# Interface changes in a minibinder against mimivirus ankyrin repeat protein L36

The target is the putative ankyrin repeat protein L36 of Acanthamoeba polyphaga mimivirus.

Target sequence: MVKYLVAQGVNVDAQNSRALCLACKYGYINIAYFLMHEGANIYANDNHPIRLAAEYGHLSIVKLLIYHNANIRAVEDSALRMAAKRNKLEVVKYIIEKIGTNYEYSDYPLAYAAGKGHIEMIEYLLSIGEKITDYAMFMAINNGHVGTVKYLIDESQSLPCISYSELAKITRKGHLEMIKLLNNRGIKINKIVNTTIINETIEKERWEILEYFNKIGVNNNC

Starting binder sequence: QLSRRFSRRSLRSPRGQHDYWLARQAADEAGASPEEQARIRRLDDFAFDFDRDESAYYSSSDDEYF

A model of the two together, with the target as the first chain:
């Protein structure tokens, strides 16, 4: 199929760009190499092929595309951020080797890794100069990554500030162990919870969270 | 207020997401109307919900998840 479509010329390039993106996403290096040899546009959609190869951790394809002058920095260095978000440590290291540490949205790779709970990735990013920001802490809390939040608190020696809206969201999402961690570390959960949060806890049927709120002295006469 | 300042397009970019997060830090959501609270929740979910991970993908196809 692909070879026949390539033989038809210009109309195949859009399908070849999609086929190349799929090969990059799934790590089919021989197919990626074949499509490039047949004239597939490696720069399609702001260098989407190399951004997908990086995001999904296919270092050999990333190297191949860079050799053919693909732009690893396309879309404000998104390949680095997405590789960090997906815990593709070898790709992240390779990208840093190629572009250095002066990339767009510094500290965002760490925040995205925090939002996915990738502690090893966070350790690497710290080692190359990224910082634990309030944004990284927010991402880990927002997505319920309890172990990551514990690591970030210990590493930064800093407690997060938890807003009403953040507590309401983690309650709606059912993140009981996050609520326990924050309370045990000294954040006064009982001072933040109100009748609106309680009513939403009941509506979302978060019975274990409701029981925990009662245990820690949240006002039950409201 | 927040729902008027941020579009779906702007929240797809890291800059838009960060600007929204900063504005959210300054806002008093607890004092907002129930309607504005609901809008804020939709914006938050669109901007920051990473729950669609690999495990969520496999749960939509139980035969592939063992």
């Amino acid at each position: 199929m692909v070879k026949y479509l390539v033989a038809q010329g210009v109309n195949v390039d859009a399908q070849n760009s999609r086929a190349l993106c799929l090969a990059c996403k799934y790590g089919y290096i021989n197919i990626a190499y074949f499509l490039m040899h047949e004239g597939a546009n490696i720069y399609a959609n702001d260098n989407h092929p190399i951004r997908l190869a990086a995001e999904y951790g296919h270092l050999s394809i990333v190297k191949l595309l860079i050799y053919h002058n693909a732009n690893i920095r396309a879309v404000e260095d998104s390949a680095l951020r997405m590789a960090a978000k997906r815990n593709k440590l070898e790709v992240v290291k390779y990208i840093i080797e190629k572009i250095g540490t002066n990339y767009e949205y510094s500290d965002y790779p760490l925040a995205y890794a925090a939002g996915k709970g990738h502690i090893e990735m966070i350790e690497y990013l710290l080692s190359i100069g990224e910082k634990i920001t309030d944004y990284a802490m927010f991402m880990a809390i927002n997505n319920g990554h309890v172990g990551t939040v514990k690591y970030l608190i210990d590493e930064s020696q800093s407690l997060p500030c938890i807003s009403y809206s953040e507590l309401a969201k983690i309650t709606r999402k059912g993140h009981l162990e996050m609520i326990k961690l924050l309370n045990n570390r000294g954040i006064k959960i009982n001072k933040i919870v109100n009748t609106t949060i309680i009513n939403e806890t009941i509506e979302k049927e978060r019975w274990e969270i409701l029981e925990y709120f009662n245990k820690i002295g949240v006002n039950n006469n409201c | 207020q927040l729902s008027r300042r941020f579009s779906r397009r702007s929240l797809r970019s890291p800059r838009g997401q960060h600007d929204y997060w900063l504005a959210r830090q300054a806002a008093d959501e607890a004092g907002a109307s129930p309607e504005e609270q609901a809008r804020i929740r939709r914006l938050d979910d669109f901007a920051f919900d990473f729950d669609r991970d690999e495990s969520a993908y496999y749960s939509s196809s139980d035969d592939e998840y063992f």

All structures and binding outcomes here are a model's in silico predictions, not measurements.

## Helix contacts near target Arg172, Tyr105 and Tyr112

The first design applies p.Arg41Glu to the starting binder, and the predicted effect is neutral. In binder helix 3, Arg41 forms a salt bridge with target Glu200 but lies against the like-charged target Arg172. Glutamate pairs with Arg172 instead. The pose shifts, and binder Asp45 loses its salt bridge to target Lys169, so gains and losses may cancel. The starting binder remains the working design.

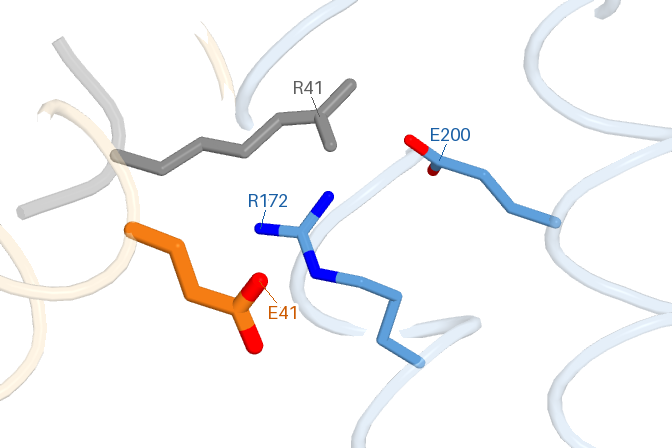
The p.Arg41Glu site, with the old side chain in gray, the new one in orange, and target Arg172 and Glu200 in blue. Each close-up shows one of several predicted models, with close polar atoms joined by dashes; the discussion ignores those that don't recur across predictions.

For p.Pro14Trp + p.Arg41Asp, the predicted effect is negative. In binder helix 2, tryptophan keeps the proline's contacts with target Arg81 and Tyr105 and reaches Val75 and Glu76, but leaves Tyr108. Binder Asp41 pairs with target Arg172 while sitting near the like-charged Glu200. The pose moves, and the cost cannot be assigned to either change alone. Neither is kept.

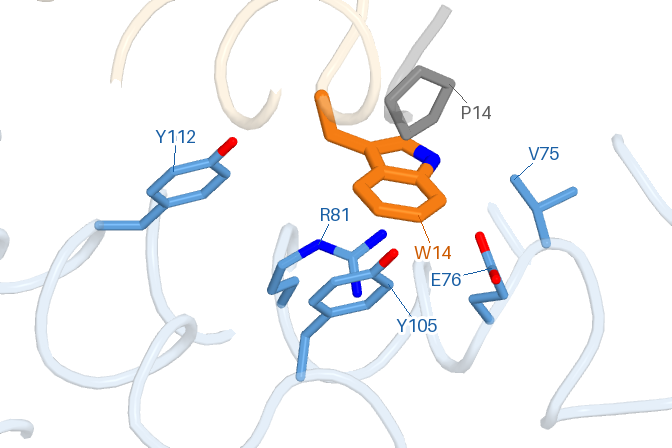
The p.Pro14Trp site with target Val75, Glu76, Arg81, Tyr105 and Tyr112, the old binder overlaid on the new pose.

The change p.Gln17Tyr has a negative predicted effect and is discarded. Gln17, in binder helix 2, hydrogen-bonds to target Tyr112, whereas tyrosine only grazes target Tyr112 and Tyr135. The binder shifts, and its His18 comes away from Tyr135. A rigid aromatic ring may fit poorly among these target tyrosines.

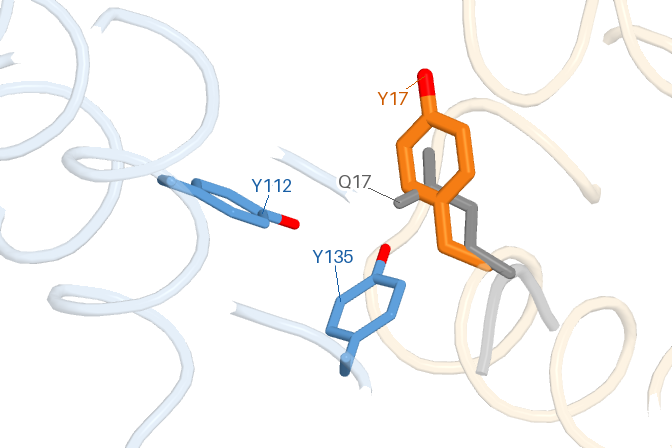
The p.Gln17Tyr site beside target Tyr112 and Tyr135.

## Helix 2 and target Cys161 to Glu166

With p.Gln25Arg + p.Gln37Arg, the predicted effect is positive, and this becomes the working design. Binder Gln25 scarcely reaches target Glu166. The longer, positively charged arginine forms a salt bridge with it and a hydrogen bond to the backbone of target Cys161. Position 37, in binder helix 3, has no stable target contact before or after. The contacts point to Arg25 as the source of the gain, but the two changes are made together.

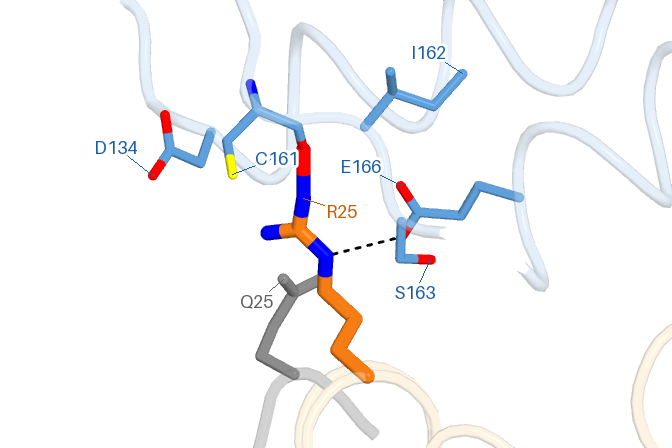
The p.Gln25Arg site with target Asp134, Cys161, Ile162, Ser163 and Glu166.

Next, p.Arg25Leu gives a neutral predicted effect. Leucine cannot make the arginine's polar bonds and finds no lasting partner. In the shifted pose, however, binder Arg24 and Glu29 hydrogen-bond to target Ser165, which may compensate. Arg25 stays, although its salt bridge appears dispensable.

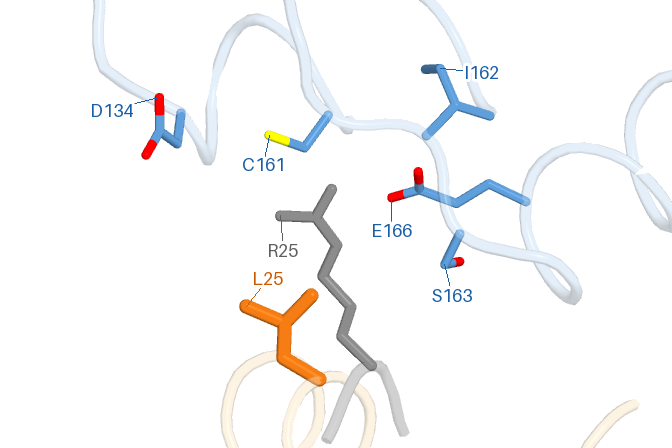
The p.Arg25Leu site facing target Cys161, Ser163 and Glu166.

The predicted effect of p.Arg25His is also neutral. The histidine ring rests against target Cys161 and Ser163 in place of the arginine's polar bonds, while binder Arg15 gains salt bridges to target Glu76 and Glu104. The working design keeps Arg25, but the tolerance here cautions against crediting it alone for the earlier gain.

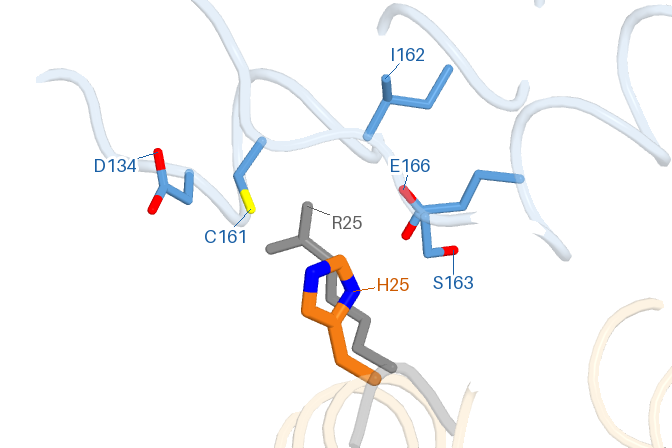
Target Cys161, Ser163 and Glu166 around p.Arg25His.

Combining p.Pro14Val + p.Arg24Leu has a negative predicted effect, and both are dropped. Valine retains the proline's packing on target Arg81, Tyr105 and Tyr108 and adds Tyr112. Leucine lies against target Ser165, as arginine does. These local contacts do not explain the decline. It may arise farther away, where binder Asp45 loses its salt bridge to target Lys169 and binder Phe48 leaves target Tyr135.

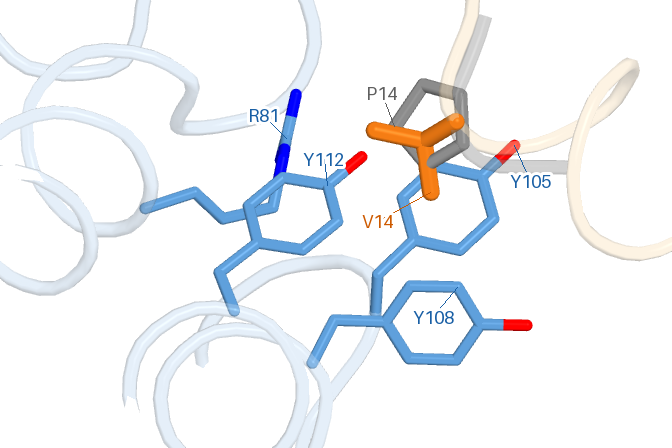
The p.Pro14Val site among target Arg81, Tyr105, Tyr108 and Tyr112.

For p.Arg24Met, the predicted effect is positive, and the change joins the working design. Where arginine packs only against target Ser165, methionine also covers Glu166. Binder Asp28 and Arg37 additionally settle against target Tyr164. A flexible, unbranched, nonpolar chain may follow this surface better than charged arginine or branched leucine, though leucine appears only alongside another change.

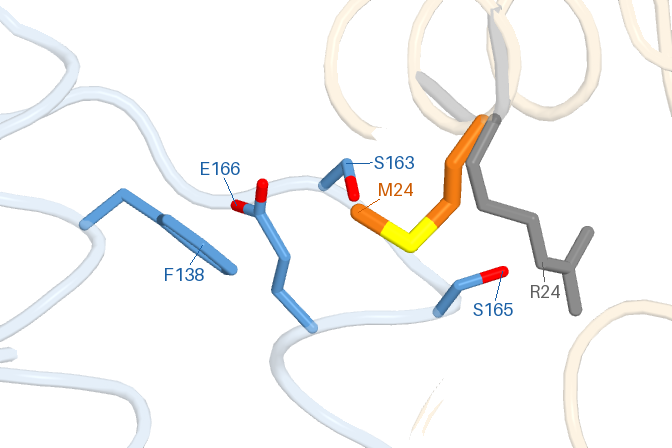
The p.Arg24Met site with target Phe138, Ser163, Ser165 and Glu166.

## Helix 3 and the aromatic center

The design carrying p.Arg41Gln shows a negative predicted effect, so Arg41 is retained. Glutamine hydrogen-bonds to target Arg172 and removes a positive charge from beside target Arg172 and Lys204, but gives up the salt bridge to Glu200. A salt bridge here may matter more than relief from repulsion. That would fit the neutral glutamate, which swaps one partner for another. Aspartate also forms a bridge, but its negative result is confounded by the change at binder position 14.

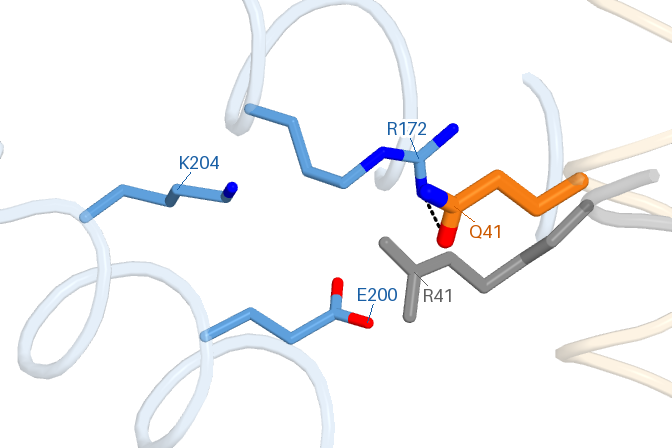
The p.Arg41Gln site near target Arg172, Glu200 and Lys204.

With p.Trp21Asn + p.Asp44Arg, the predicted effect is strongly negative. In the working design, Trp21 of helix 2 lies across target Asp134, Tyr135 and Phe138 and hydrogen-bonds to Glu166, while Asp44 of binder helix 3 contacts target Lys169. The altered binder cannot be placed reliably, so its contacts are unknown. Losing the broad ring and placing a positive charge beside a lysine are both plausible causes. Neither change is kept.

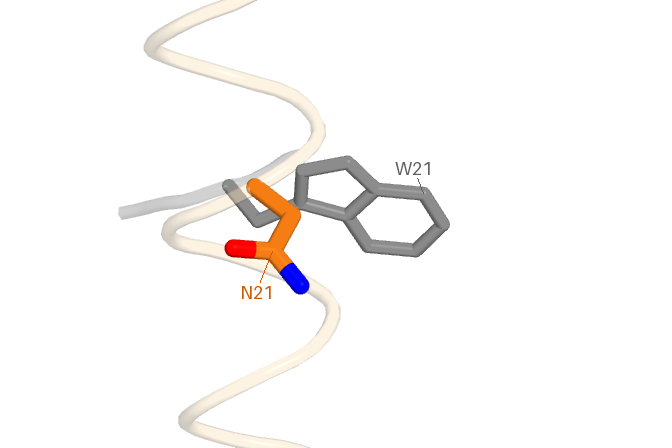
The p.Trp21Asn site, with the old binder overlaid on the new pose and no target residue near enough to draw.

## The binder loop and helix 2

The change p.Phe50Glu is neutral in predicted effect. In the loop after binder helix 3, Phe50 nestles against target Lys85, Tyr112, Gly115, Lys116 and Met139. Glutamate instead forms a salt bridge with Lys116 and a hydrogen bond with target Asn143. The pose shifts, and binder Arg41 parts from target Glu200. Lysines offer both a hydrocarbon stem and a charged tip, which may let this site accept either chemistry. Phe50 stays.

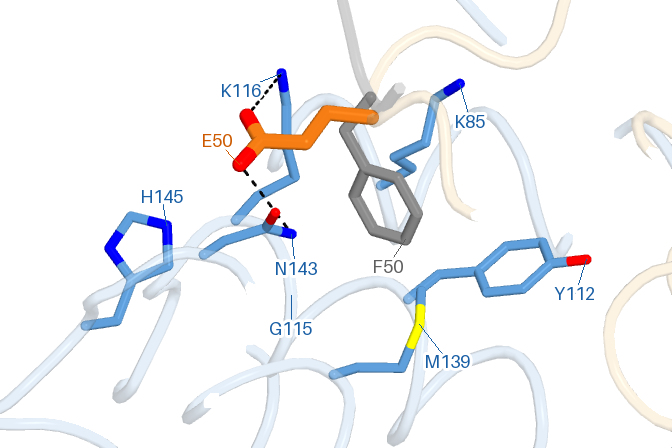
The p.Phe50Glu site with target Lys85, Tyr112, Lys116, Met139 and Asn143.

Farther along the loop, p.Ser55His has no appreciable predicted effect and is not adopted. Serine only brushes target Glu55 and Tyr56, and histidine holds no persistent contact. Binder Asp53 gains a salt bridge to target Lys85 while binder Phe48 loses target Tyr135, possibly an even trade.

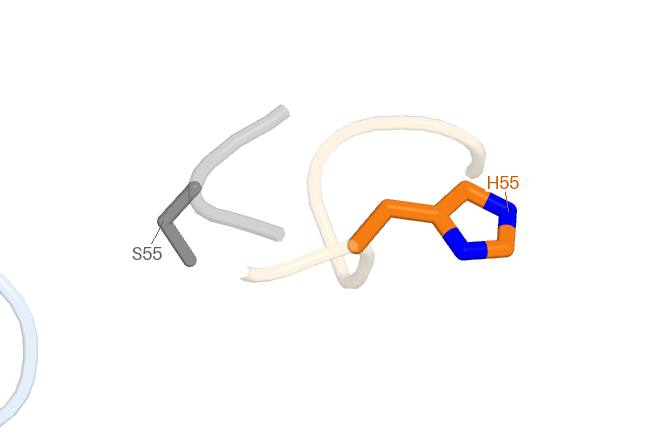
The p.Ser55His site, with the old binder superimposed on the new pose and no target residue within drawing range.

In helix 2, p.Gln17Lys yields a neutral predicted effect, leaving Gln17 in place. Lysine loses the hydrogen bond to target Tyr112 and just skims Tyr135. As the pose moves, binder Asp44 gains a salt bridge to target Lys169. Because lysine and tyrosine both forfeit the hydrogen bond, its loss alone is unlikely to explain the tyrosine's negative result.

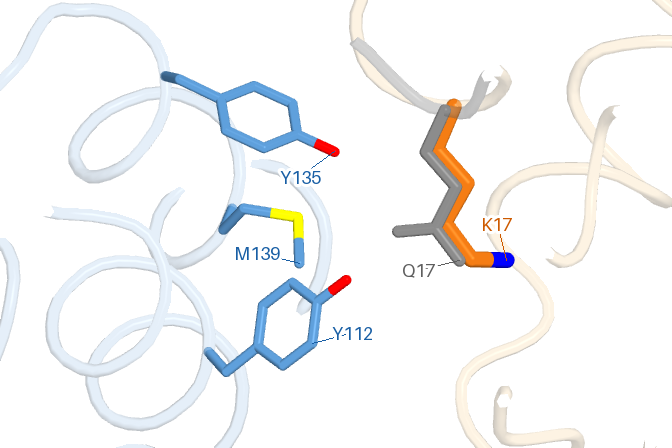
The p.Gln17Lys site beside target Tyr112, Tyr135 and Met139.

For p.Trp21Val + p.Asp53Tyr, the predicted effect is strongly negative, and the pair is discarded. No reliable pose emerges. Valine is much smaller than the tryptophan that spans target Asp134, Tyr135 and Phe138, whereas Asp53 in the binder loop has only a marginal contact with target Arg86 to lose. Both designs that remove Trp21 fall sharply, which implicates its ring, although neither isolates it.

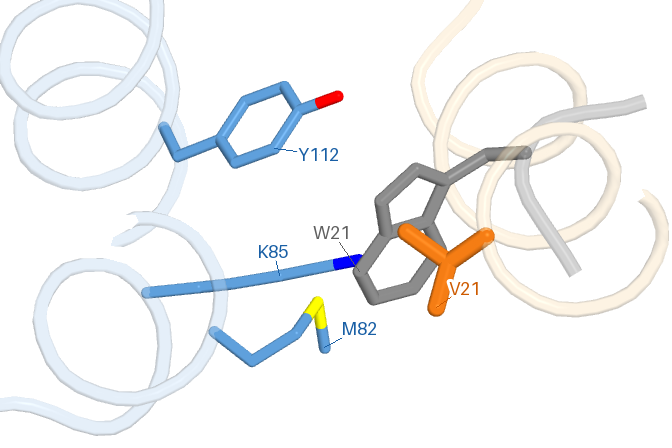
The p.Trp21Val site with target Met82, Lys85 and Tyr112, the old binder overlaid on the new pose.

The change p.Tyr57Leu has a slightly positive predicted effect and enters the working design. Tyr57 in the binder loop has no consistent partner, whereas leucine packs against target Asn45 and His48. The smaller nonpolar side chain may settle more readily at this edge, modestly extending the interface.

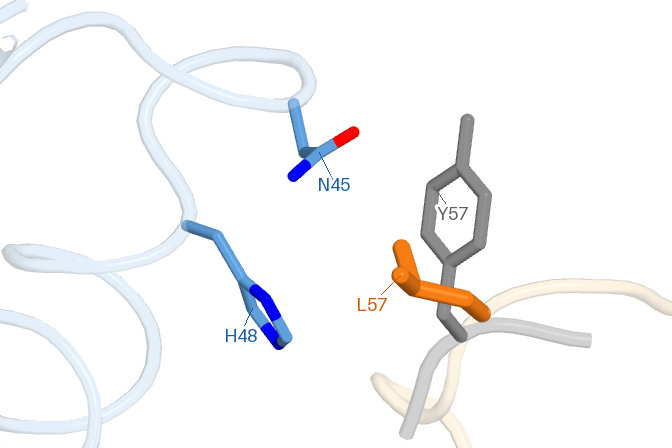
The p.Tyr57Leu site with target Asn45 and His48.

With p.Glu54Tyr, the predicted effect is neutral, and the working design is unchanged. Glu54 in the binder loop rests on target Met82, while tyrosine makes only glancing contact with Lys85. New salt bridges from binder Asp44 and Asp45 to target Arg172 and Lys173, respectively, may offset the hydrogen bonds lost by binder Gln17 and Asp28.

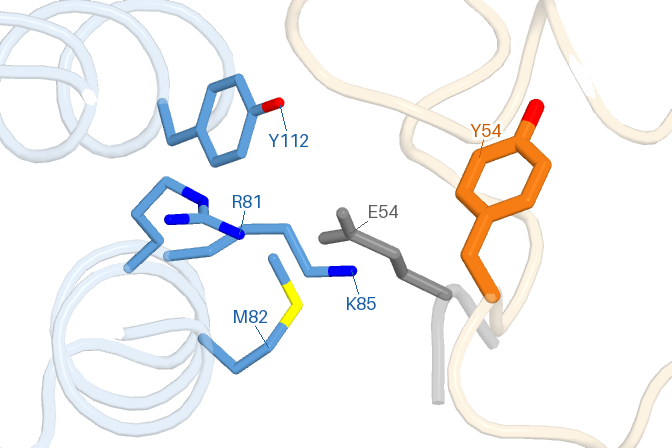
The p.Glu54Tyr site near target Arg81, Met82, Lys85 and Tyr112.

## The interface as a whole

The best design overall carries p.Arg24Met + p.Gln25Arg + p.Gln37Arg + p.Tyr57Leu. Relative to the start, the predicted effect is strongly positive, and the interface is modelled with moderate confidence.

Final binder sequence: QLSRRFSRRSLRSPRGQHDYWLAMRAADEAGASPEERARIRRLDDFAFDFDRDESALYSSSDDEYF

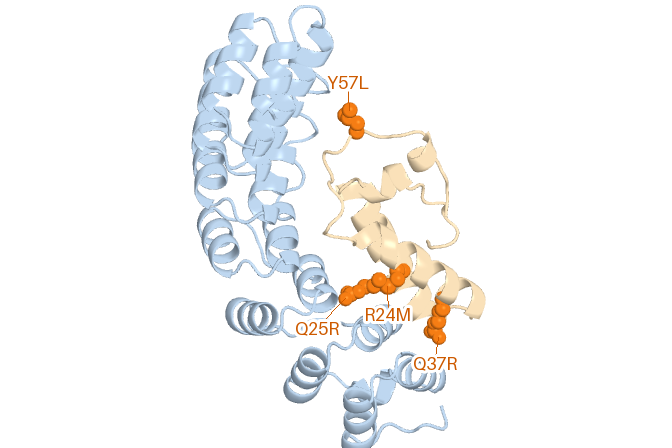
The whole final complex, with the target in pale blue, the binder in pale orange and the side chains that differ from the start as orange spheres.

The predictions favor a binder that covers target Tyr135 and Phe138 with aromatic side chains. Binder Trp21 has the strongest support, while the roles of His18 and Phe48 rest on contacts alone. Along target Cys161 to Glu166, they favor a flexible, nonpolar methionine at binder position 24, with Asp28 supplying hydrogen bonds nearby. Arginines at binder positions 25 and 37 are favored as a pair, although 25 also accepts leucine or histidine. Binder position 41 fares best with arginine or glutamate, each able to form a salt bridge. In the binder loop, position 50 accepts phenylalanine or glutamate, and leucine at 57 adds a little.

The predictions disfavor tyrosine at binder position 17 and glutamine at 41. On the evidence of paired changes only, they also argue against replacing binder Pro14 and, above all, against exchanging Trp21 for a small side chain.